Biochemist: How does a binder grip a site where hydrophobic side chains sit among charged groups and exposed backbone that needs hydrogen-bond partners? Our target is the archaeal small ribosomal subunit protein eS27, and the binder is a nanobody.

Target: MPQIKQLILTPRSAFLKIKCPKCGMERIVFSHSTHKVYCEGCGELLVIPTGGKAIINSKEIKRVDL

Starting nanobody: QVKLQESGGGLVQPGGSLRLSCASSVPLSSINVMGWYRQAPGKQRELVAGISSRGRTLYADSVKGRFTISRDDAKNTVFLQMNSLTTEDTAVYYCNAIRIRGGGQYDYWGQGTQVTVSS

The predicted pose of the binder on its target:
Amino acid sequence: MPQIKQLILTPRSAFLKIKCPKCGMERIVFSHSTHKVYCEGCGELLVIPTGGKAIINSKEIKRVDL
Amino acid sequence: QVKLQESGGGLVQPGGSLRLSCASSVPLSSINVMGWYRQAPGKQRELVAGISSRGRTLYADSVKGRFTISRDDAKNTVFLQMNSLTTEDTAVYYCNAIRIRGGGQYDYWGQGTQVTVSS
Repeated sequence: MPQIKQLILTPRSAFLKIKCPKCGMERIVFSHSTHKVYCEGCGELLVIPTGGKAIINSKEIKRVDL
Repeated sequence: QVKLQESGGGLVQPGGSLRLSCASSVPLSSINVMGWYRQAPGKQRELVAGISSRGRTLYADSVKGRFTISRDDAKNTVFLQMNSLTTEDTAVYYCNAIRIRGGGQYDYWGQGTQVTVSS
């Protein structure tokens, strides 16, 4: 039962460092992805497209300046 | 569509250095973020370093000051220079590429290269 606990505070797109809520695998994802992104370690759905800001299924979200 | 080939792994003594390479089948200018990840036995794959098409970098805290990510656009290659290695750096190192196409994130992963730090 994942919960999005961190809000993206800017309307502009960004790259995010996230941590899979199920297995803890780290990765970088795009905040506005139009595609689903799944965890490479366990298959958990991490990025859910909405047509704008994606819903990010992670308990730790950090915007990274890339 | 994008093929990534890591190289440069091997066996090295503690305190030593290694340079990993990740060759891309497409120009680096067409890739938004290149990254290195590592996975030790029994652990999750973790982010080690990243570099954007604009040359901005990030590093995991555990490797800051010891590792340097860089890119050579002419060779379509991203490097990870690893200095002051310890046994805790032993892992399979994977190259990742992120392309944004039509707003969608596409991920490409290499097959990995083994790094072993042992006396």

Structural biologist: Every structure and binding effect here is computed, not measured. Numbering is sequential along each chain rather than following an antibody scheme. Changed residues always belong to the binder, and their contact partners to the target.

Biochemist: Take p.Ser52Thr/p.Ile100Leu/p.Gly103Ser. Ser52 in the CDR2 loop rests on target Leu66; in CDR3, Ile100 covers Phe15 and Phe30, and Gly103 pairs backbones with Thr34. Does this favour binding or disfavour it?

Structural biologist: It strongly disfavours predicted binding, so the starting design remains the current lead. No reliable pose emerges to explain why such modest changes cost so much.

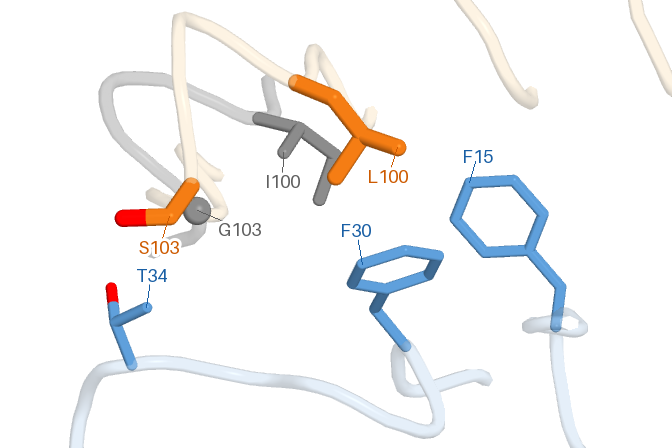
Changes p.Gly103Ser/p.Ile100Leu, with old side chains gray, new ones orange, and target Phe15, Phe30 and Thr34 blue. Here and below, any dashes link polar atoms that lie close in one sampled model; a bond that most other predictions lack is treated as absent in the text.

Biochemist: In p.Thr57Ile/p.Ile100Phe/p.Gly104Thr, Ile100 changes alongside CDR2's Thr57, which grazes target Leu66, and CDR3's Gly104, whose backbone hydrogen-bonds to Thr34. Is weaker binding expected?

Structural biologist: Yes, much weaker binding is predicted. Phe100 keeps both aromatic partners, Ile57 stays peripheral, and Thr104 adds packing and a hydrogen bond to His35. Binder Gln105 loses contacts with target Phe30, Ser33 and Val37, suggesting a shifted loop, though the cause of the decline is unclear.

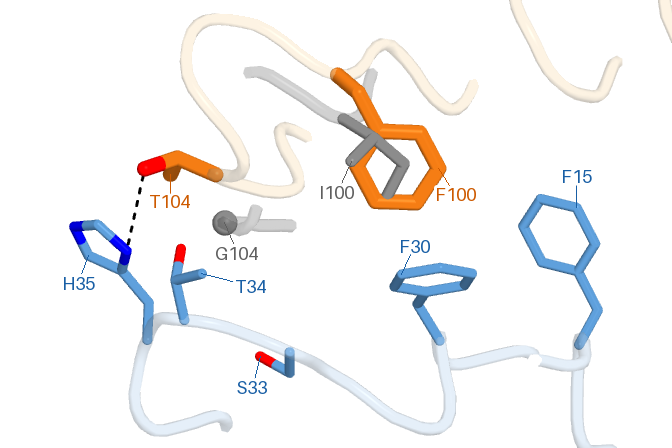
Changes p.Gly104Thr/p.Ile100Phe near target Phe15, Phe30, Thr34 and His35.

Biochemist: Asn32 in CDR1 brushes target Phe15, while Gly50 and Ile51 in CDR2 hardly reach Leu66. Is p.Asn32Asp/p.Gly50Asn/p.Ile51Leu a weaker or stronger partner?

Structural biologist: Apparently neither, by prediction, so the current lead stays. Asp32 remains marginal and Leu51 makes no lasting contact. Asn50 settles against Leu66 while binder Val33 loses it, perhaps an even trade.

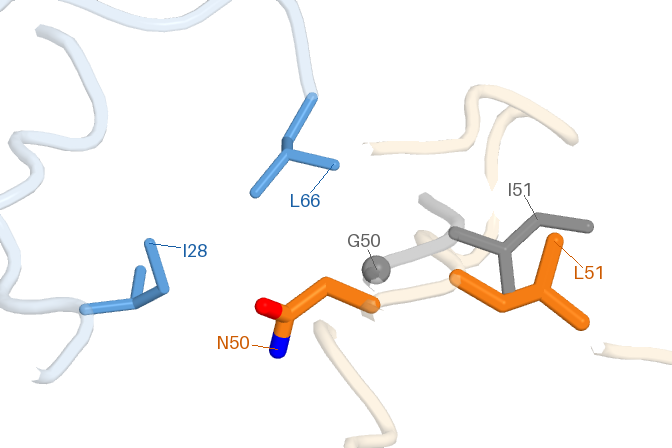
Changes p.Gly50Asn/p.Ile51Leu beside target Ile28 and Leu66.

Biochemist: Evaluate the effect of p.Asn32Ser/p.Ser52Lys/p.Gly104Pro on affinity. The original residues respectively skim target Phe15, lean on Leu66 and hydrogen-bond to Thr34.

Structural biologist: Predicted affinity falls sharply, with no dependable pose. Proline removes a backbone NH and restricts the loop, while lysine brings charge near a hydrophobic contact; either might contribute.

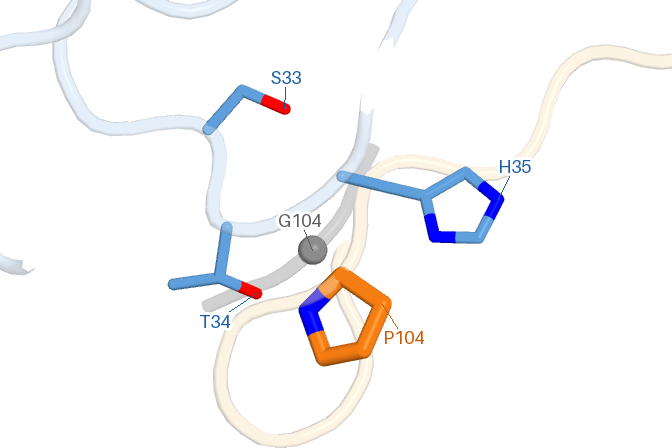
Change p.Gly104Pro beside target Ser33, Thr34 and His35.

Biochemist: Summarise the binding consequence of p.Gly50Arg/p.Leu58Tyr/p.Asp107Gly. Gly50 grazes target Leu66, CDR2's Leu58 lies against Val64 and Leu66, and CDR3's Asp107 forms a salt bridge with Arg27.

Structural biologist: Greatly reduced binding is predicted, and the placement is uncertain. Two larger side chains may crowd the Leu66 patch.

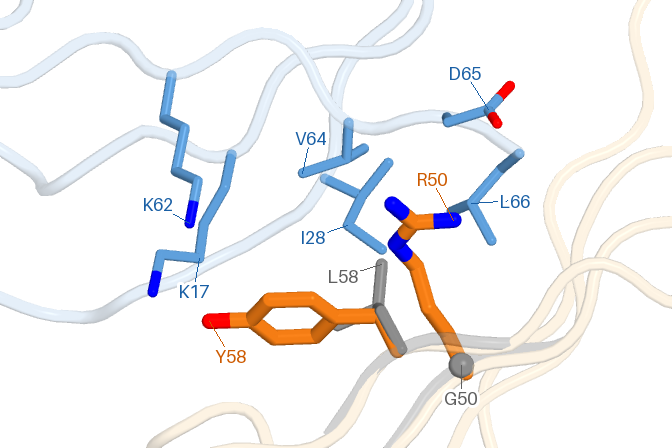
Changes p.Leu58Tyr/p.Gly50Arg overlaid on the earlier pose, near target Lys17, Ile28, Val64 and Leu66.

Biochemist: Consider p.Arg56Asn/p.Leu58Ile/p.Gln105Tyr. CDR2's Arg56 salt-bridges target Asp65, and Leu58 covers Val64 and Leu66. CDR3's Gln105 hydrogen-bonds to the backbone of Ile28 and Phe30. Is binding favoured or disfavoured?

Structural biologist: Heavily disfavoured in the prediction, without a credible pose. Asparagine cannot keep the salt bridge, and tyrosine lacks the amide that suits an exposed strand edge, so both are plausible culprits.

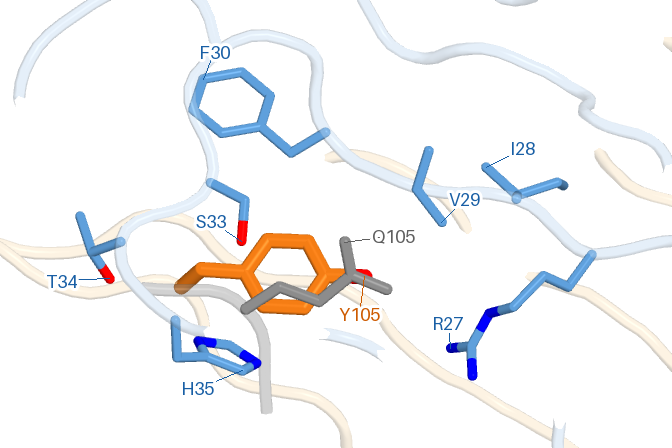
Change p.Gln105Tyr beside target Ile28, Val29, Phe30 and Ser33.

Biochemist: Would one expect p.Ser52Glu/p.Leu58Pro/p.Tyr106His to bind less well than the current lead? Ser52 and Leu58 share target Leu66, and CDR3's Tyr106 rests on His35.

Structural biologist: Yes, far weaker binding is expected. The pose is unresolved, but proline could distort the binder's backbone, and glutamate might be repelled by target Asp65.

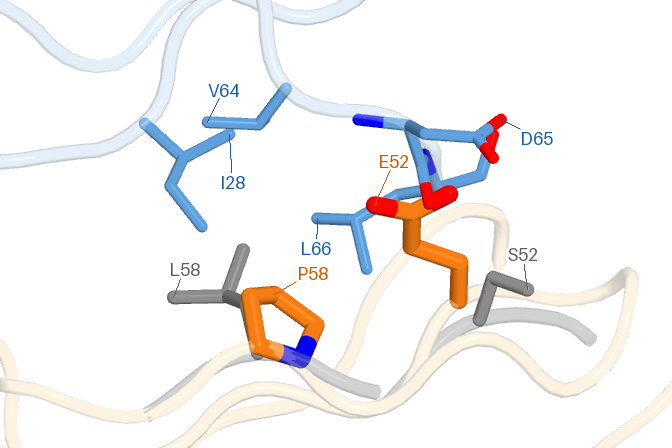
Changes p.Leu58Pro/p.Ser52Glu overlaid on the earlier pose, near target Val64, Asp65 and Leu66.

Biochemist: CDR1's Val33 spans target Phe15 and Leu66, Ile100 meets Phe15 and Phe30, and Gly103 bonds to Thr34. Is p.Val33Thr/p.Ile100Val/p.Gly103Leu a weaker or stronger partner?

Structural biologist: Weaker, it appears from the model. Thr33 and Val100 keep those partners, and Leu103 keeps its bond while reaching Phe30. However, binder Gln105 loses its hydrogen bond to the target Ile28 backbone, which may outweigh the added packing.

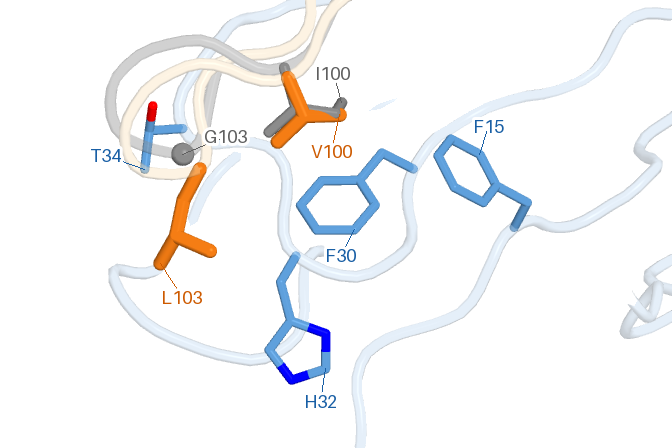
Changes p.Gly103Leu/p.Ile100Val near target Phe15, Phe30 and Thr34.

Biochemist: Evaluate p.Ile100Pro/p.Gly104Arg/p.Gln105Tyr for affinity. These positions hold the target's phenylalanine pair, Thr34 and the strand backbone, respectively.

Structural biologist: Computed affinity drops steeply. Pro100 retains only Phe30, and Arg104 scarcely meets Thr34. Tyr105 lies against Phe30 and the Ser33 to His35 loop without the strand hydrogen bonds. Binder Arg45 also loses its backbone pairing with target Glu26, so the grip along that strand probably loosens.

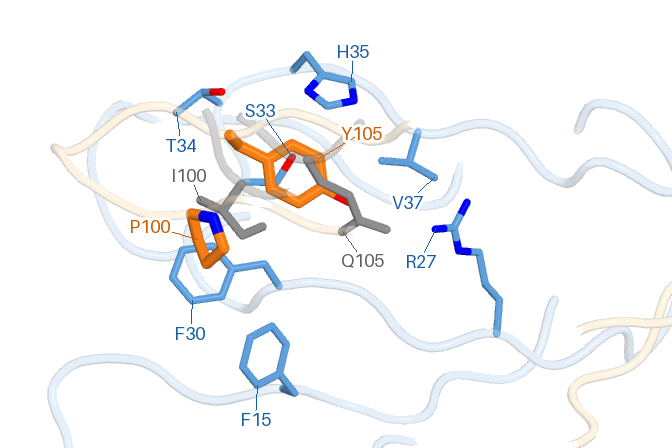
Changes p.Gln105Tyr/p.Ile100Pro near target Phe15, Phe30, Thr34 and His35.

Biochemist: Summarise the consequence of p.Ile51Val/p.Leu58Met/p.Gly102Asn. Ile51 skims target Leu66, Leu58 covers Val64 and Leu66, and CDR3's Gly102 just reaches Thr34.

Structural biologist: Enhanced binding is predicted, and this becomes the current lead, carrying all three changes. Val51 stays marginal, Met58 keeps both hydrophobic partners, and the Asn102 backbone hydrogen-bonds to Thr34. Flexible methionine may fit better, or asparagine may steady the loop; their contributions cannot be separated.

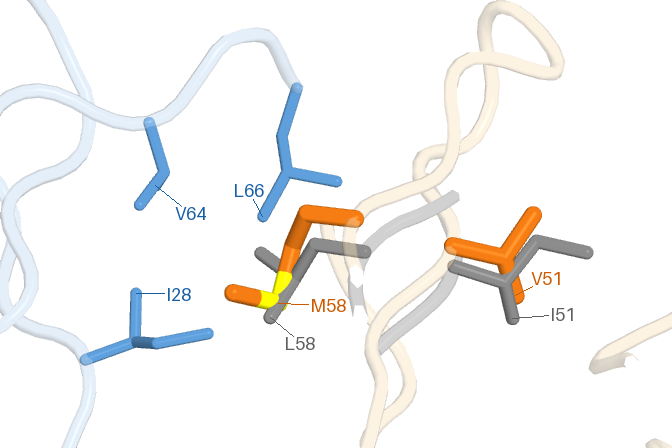
Changes p.Leu58Met/p.Ile51Val beside target Ile28, Val64 and Leu66.

Biochemist: Does p.Gly50Gln/p.Ile98Ala/p.Tyr106Phe favour binding or disfavour it? Gly50 brushes target Leu66, CDR3's Ile98 sits against Ile28, and Tyr106 against His35.

Structural biologist: It greatly disfavours modelled binding, leaving no trustworthy pose. Alanine may be too short to cover Ile28, although the other changes could also matter.

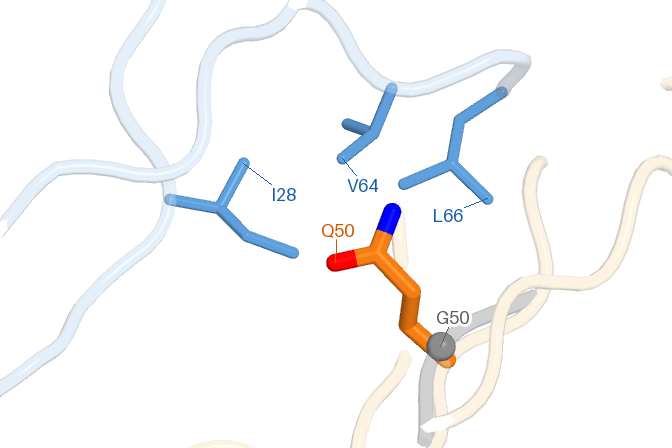
Change p.Gly50Gln overlaid on the earlier pose, near target Ile28, Val64 and Leu66.

Biochemist: Met58 covers target Val64 and Leu66, while Gly103 and Gly104 bond to Thr34. Is weaker binding predicted for p.Met58Tyr/p.Gly103Phe/p.Gly104Ser?

Structural biologist: Yes, weaker binding is expected. Tyr58 adds a hydrogen bond to Lys17, Phe103 meets Phe30, and Ser104 bonds to Thr34 and His35, while binder Gln105 loses target His35 and Val37. These contacts don't settle the cause; replacing adjacent glycines might strain the loop.

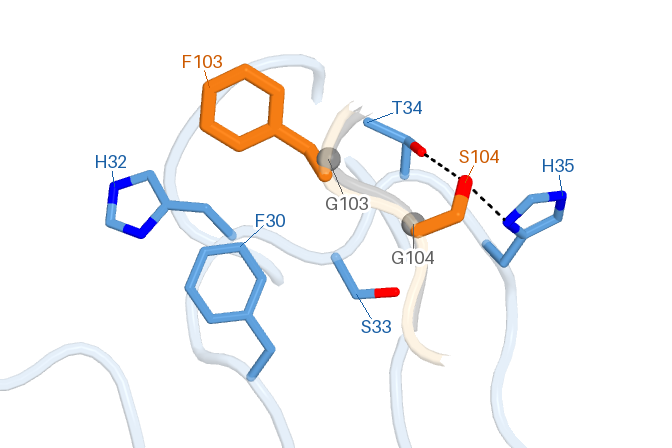
Changes p.Gly103Phe/p.Gly104Ser near target Phe30, Thr34 and His35.

Biochemist: Is p.Arg56Glu/p.Ile100Leu/p.Gln105Ser a weaker or stronger partner? Arg56 pairs with target Asp65, Ile100 covers the phenylalanines, and Gln105 bonds to the strand edge.

Structural biologist: Much weaker, the prediction suggests, with no settled pose. Glutamate would face a like charge at Asp65, and serine is probably too short to replace glutamine's hydrogen bonds.

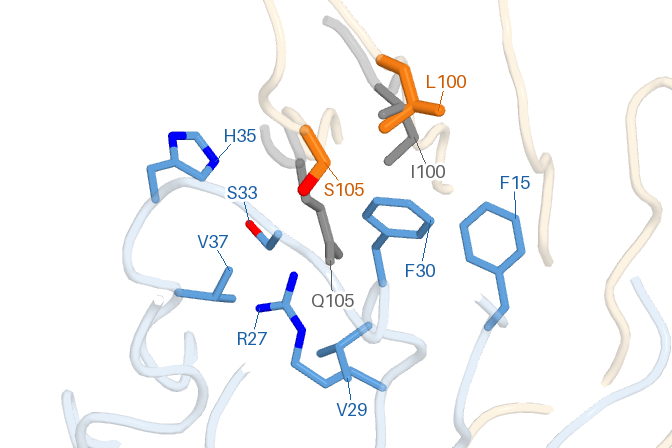
Changes p.Gln105Ser/p.Ile100Leu overlaid on the earlier pose, near target Phe15, Val29 and Phe30.

Biochemist: Evaluate p.Asn32Thr/p.Ser52Tyr/p.Gly104Asn. Asn32 grazes target Phe15, Ser52 touches Leu66, and Gly104 bonds to Thr34.

Structural biologist: Predicted affinity decreases greatly, and no convincing pose forms. Threonine, lysine, glutamate and now tyrosine at binder position 52 all accompany this result, suggesting limited room there, though none is tested alone.

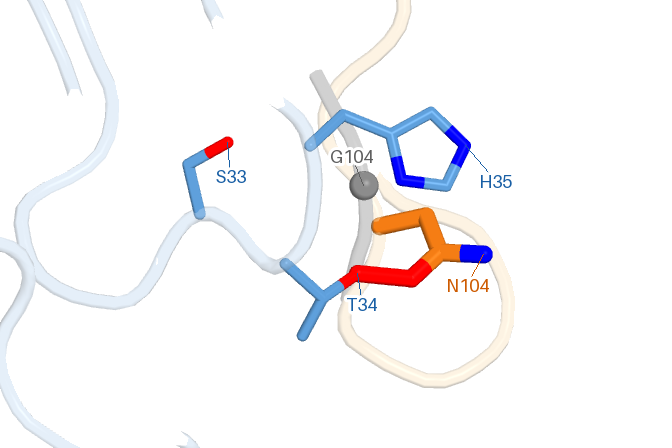
Change p.Gly104Asn beside target Ser33, Thr34 and His35.

Biochemist: Summarise the consequence of p.Val51Ala/p.Ile98Phe/p.Ile100Asp. Val51 skims target Leu66, Ile98 meets Ile28, and Ile100 meets Phe15 and Phe30.

Structural biologist: Severely reduced binding is computed, with no reliable geometry. Burying aspartate against aromatic rings would probably be costly, and phenylalanine may overfill the space beside Ile28.

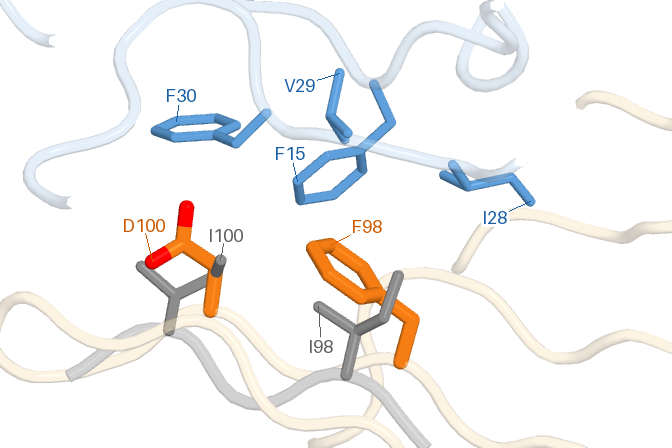
Changes p.Ile98Phe/p.Ile100Asp near target Phe15, Ile28 and Phe30.

Biochemist: Val33 bridges target Phe15 and Leu66, Val51 brushes Leu66, and Gly104 bonds to Thr34. Does p.Val33Asn/p.Val51Thr/p.Gly104Ser favour binding or disfavour it?

Structural biologist: It strongly disfavours predicted binding. Asn33 keeps both partners, Thr51 stays peripheral, and Ser104 adds hydrogen bonds to Thr34 and His35, while binder Gln105 sheds some contacts. A polar amide between hydrophobic residues may give up water without compensation.

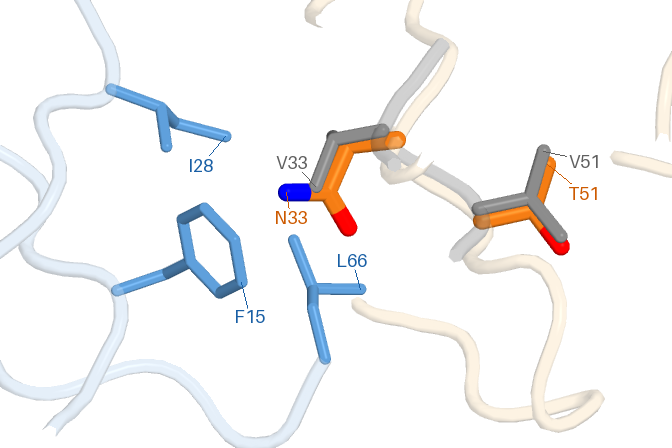
Changes p.Val33Asn/p.Val51Thr near target Phe15, Ile28 and Leu66.

Biochemist: Would one expect p.Gly50Leu/p.Asn102Gln/p.Tyr106His to bind less well? Gly50 hardly reaches target Leu66, Asn102 bonds to Thr34, and Tyr106 leans on His35.

Structural biologist: Yes, far weaker binding is expected. Gln102 and His106 preserve those contacts. Leu50 reaches Ile28 and Leu66, but binder Leu47 loses the former and binder Met58 the latter, so the new bulk seems to displace existing packing.

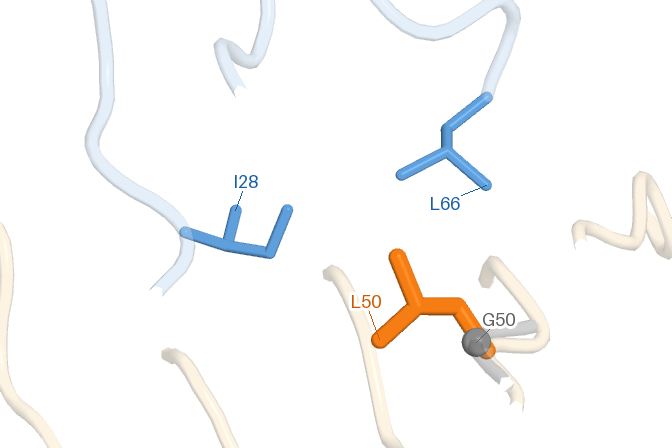
Change p.Gly50Leu beside target Ile28 and Leu66.

Biochemist: Val51 grazes target Leu66, Gly104 bonds to Thr34, and Asp107 salt-bridges Arg27. Is p.Val51Ile/p.Gly104Arg/p.Asp107Ser a weaker or stronger partner?

Structural biologist: Stronger, it appears from the model, and it becomes the current lead. The restored Ile51 stays marginal. Arg104 keeps the backbone bond and lies against His35, Ser107 trades the salt bridge for a hydrogen bond to Glu40, and binder Trp109 gains target Met25.

Removing a negative charge near Glu40 may help. Unlike the earlier Arg104 variant, this one also retains binder Ile100 and Gln105. The latter loses some contacts but keeps its strand hydrogen bonds, suggesting those matter more.

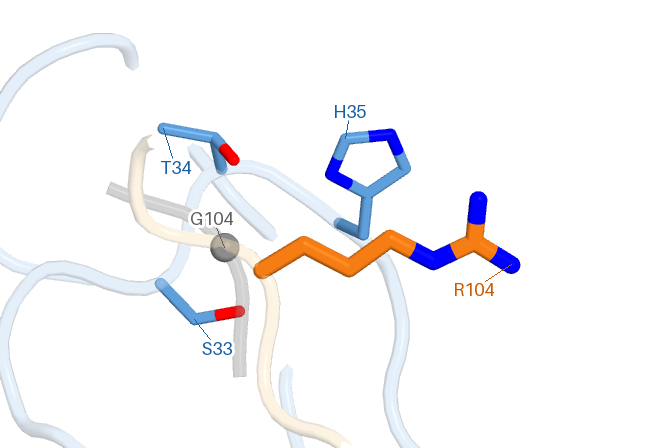
Change p.Gly104Arg beside target Ser33, Thr34 and His35.

Biochemist: Evaluate p.Asn32Arg/p.Gly50Ala/p.Gly103Arg. Asn32 and Gly50 lightly touch target Phe15 and Leu66, respectively, and Gly103 pairs backbones with Thr34.

Structural biologist: Predicted affinity decreases. Arg32 now rests on Phe15, Ala50 on Leu66, and Arg103 on Phe30 and Thr34. Yet binder Asn102 and Arg104 lose their backbone bonds to Thr34, so the extra packing may disturb the loop's alignment.

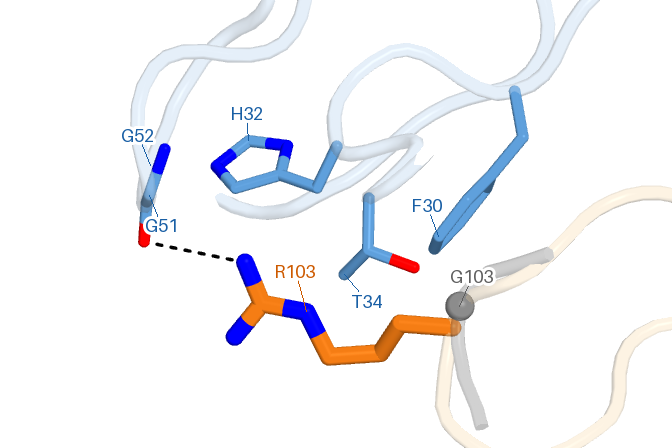
Change p.Gly103Arg near target Phe30, His32 and Thr34.

Biochemist: Which design comes out best overall?

Structural biologist: The current lead, which differs from the start by p.Leu58Met/p.Gly102Asn/p.Gly104Arg/p.Asp107Ser. It has better predicted binding than the start and a confidently modelled interface.

Its sequence: QVKLQESGGGLVQPGGSLRLSCASSVPLSSINVMGWYRQAPGKQRELVAGISSRGRTMYADSVKGRFTISRDDAKNTVFLQMNSLTTEDTAVYYCNAIRIRNGRQYSYWGQGTQVTVSS

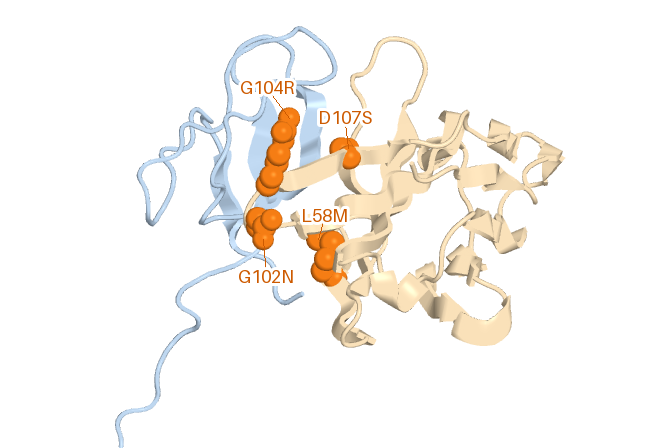
The final complex, with the target pale blue, the binder pale orange, and side chains that differ from the start as orange spheres.

Biochemist: What does this target want from a binder?

Structural biologist: Because changes come in groups, individual preferences are inferences. The predictions favour hydrogen bonds along the target strand from Glu26 to Phe30, supplied by binder Gln105 and framework residues Tyr37 and Arg45. They favour aliphatic side chains at binder Val33, Ile98, Ile100 and Met58 over the target's hydrophobic surface, with a small Ser52 beside Leu66 and a positive Arg56 facing Asp65.

In CDR3, they favour backbone bonds from Asn102, Gly103 and Arg104 to target Thr34, with glycine kept at 103 and a neutral, polar Ser107 near target Glu40. They argue against polar replacements on the hydrophobic patch, prolines at the interface, and most added bulk at binder position 50, although asparagine appears tolerated there. Extra packing is not expected to help when it costs the hydrogen bonds to the target's strand edge or Thr34.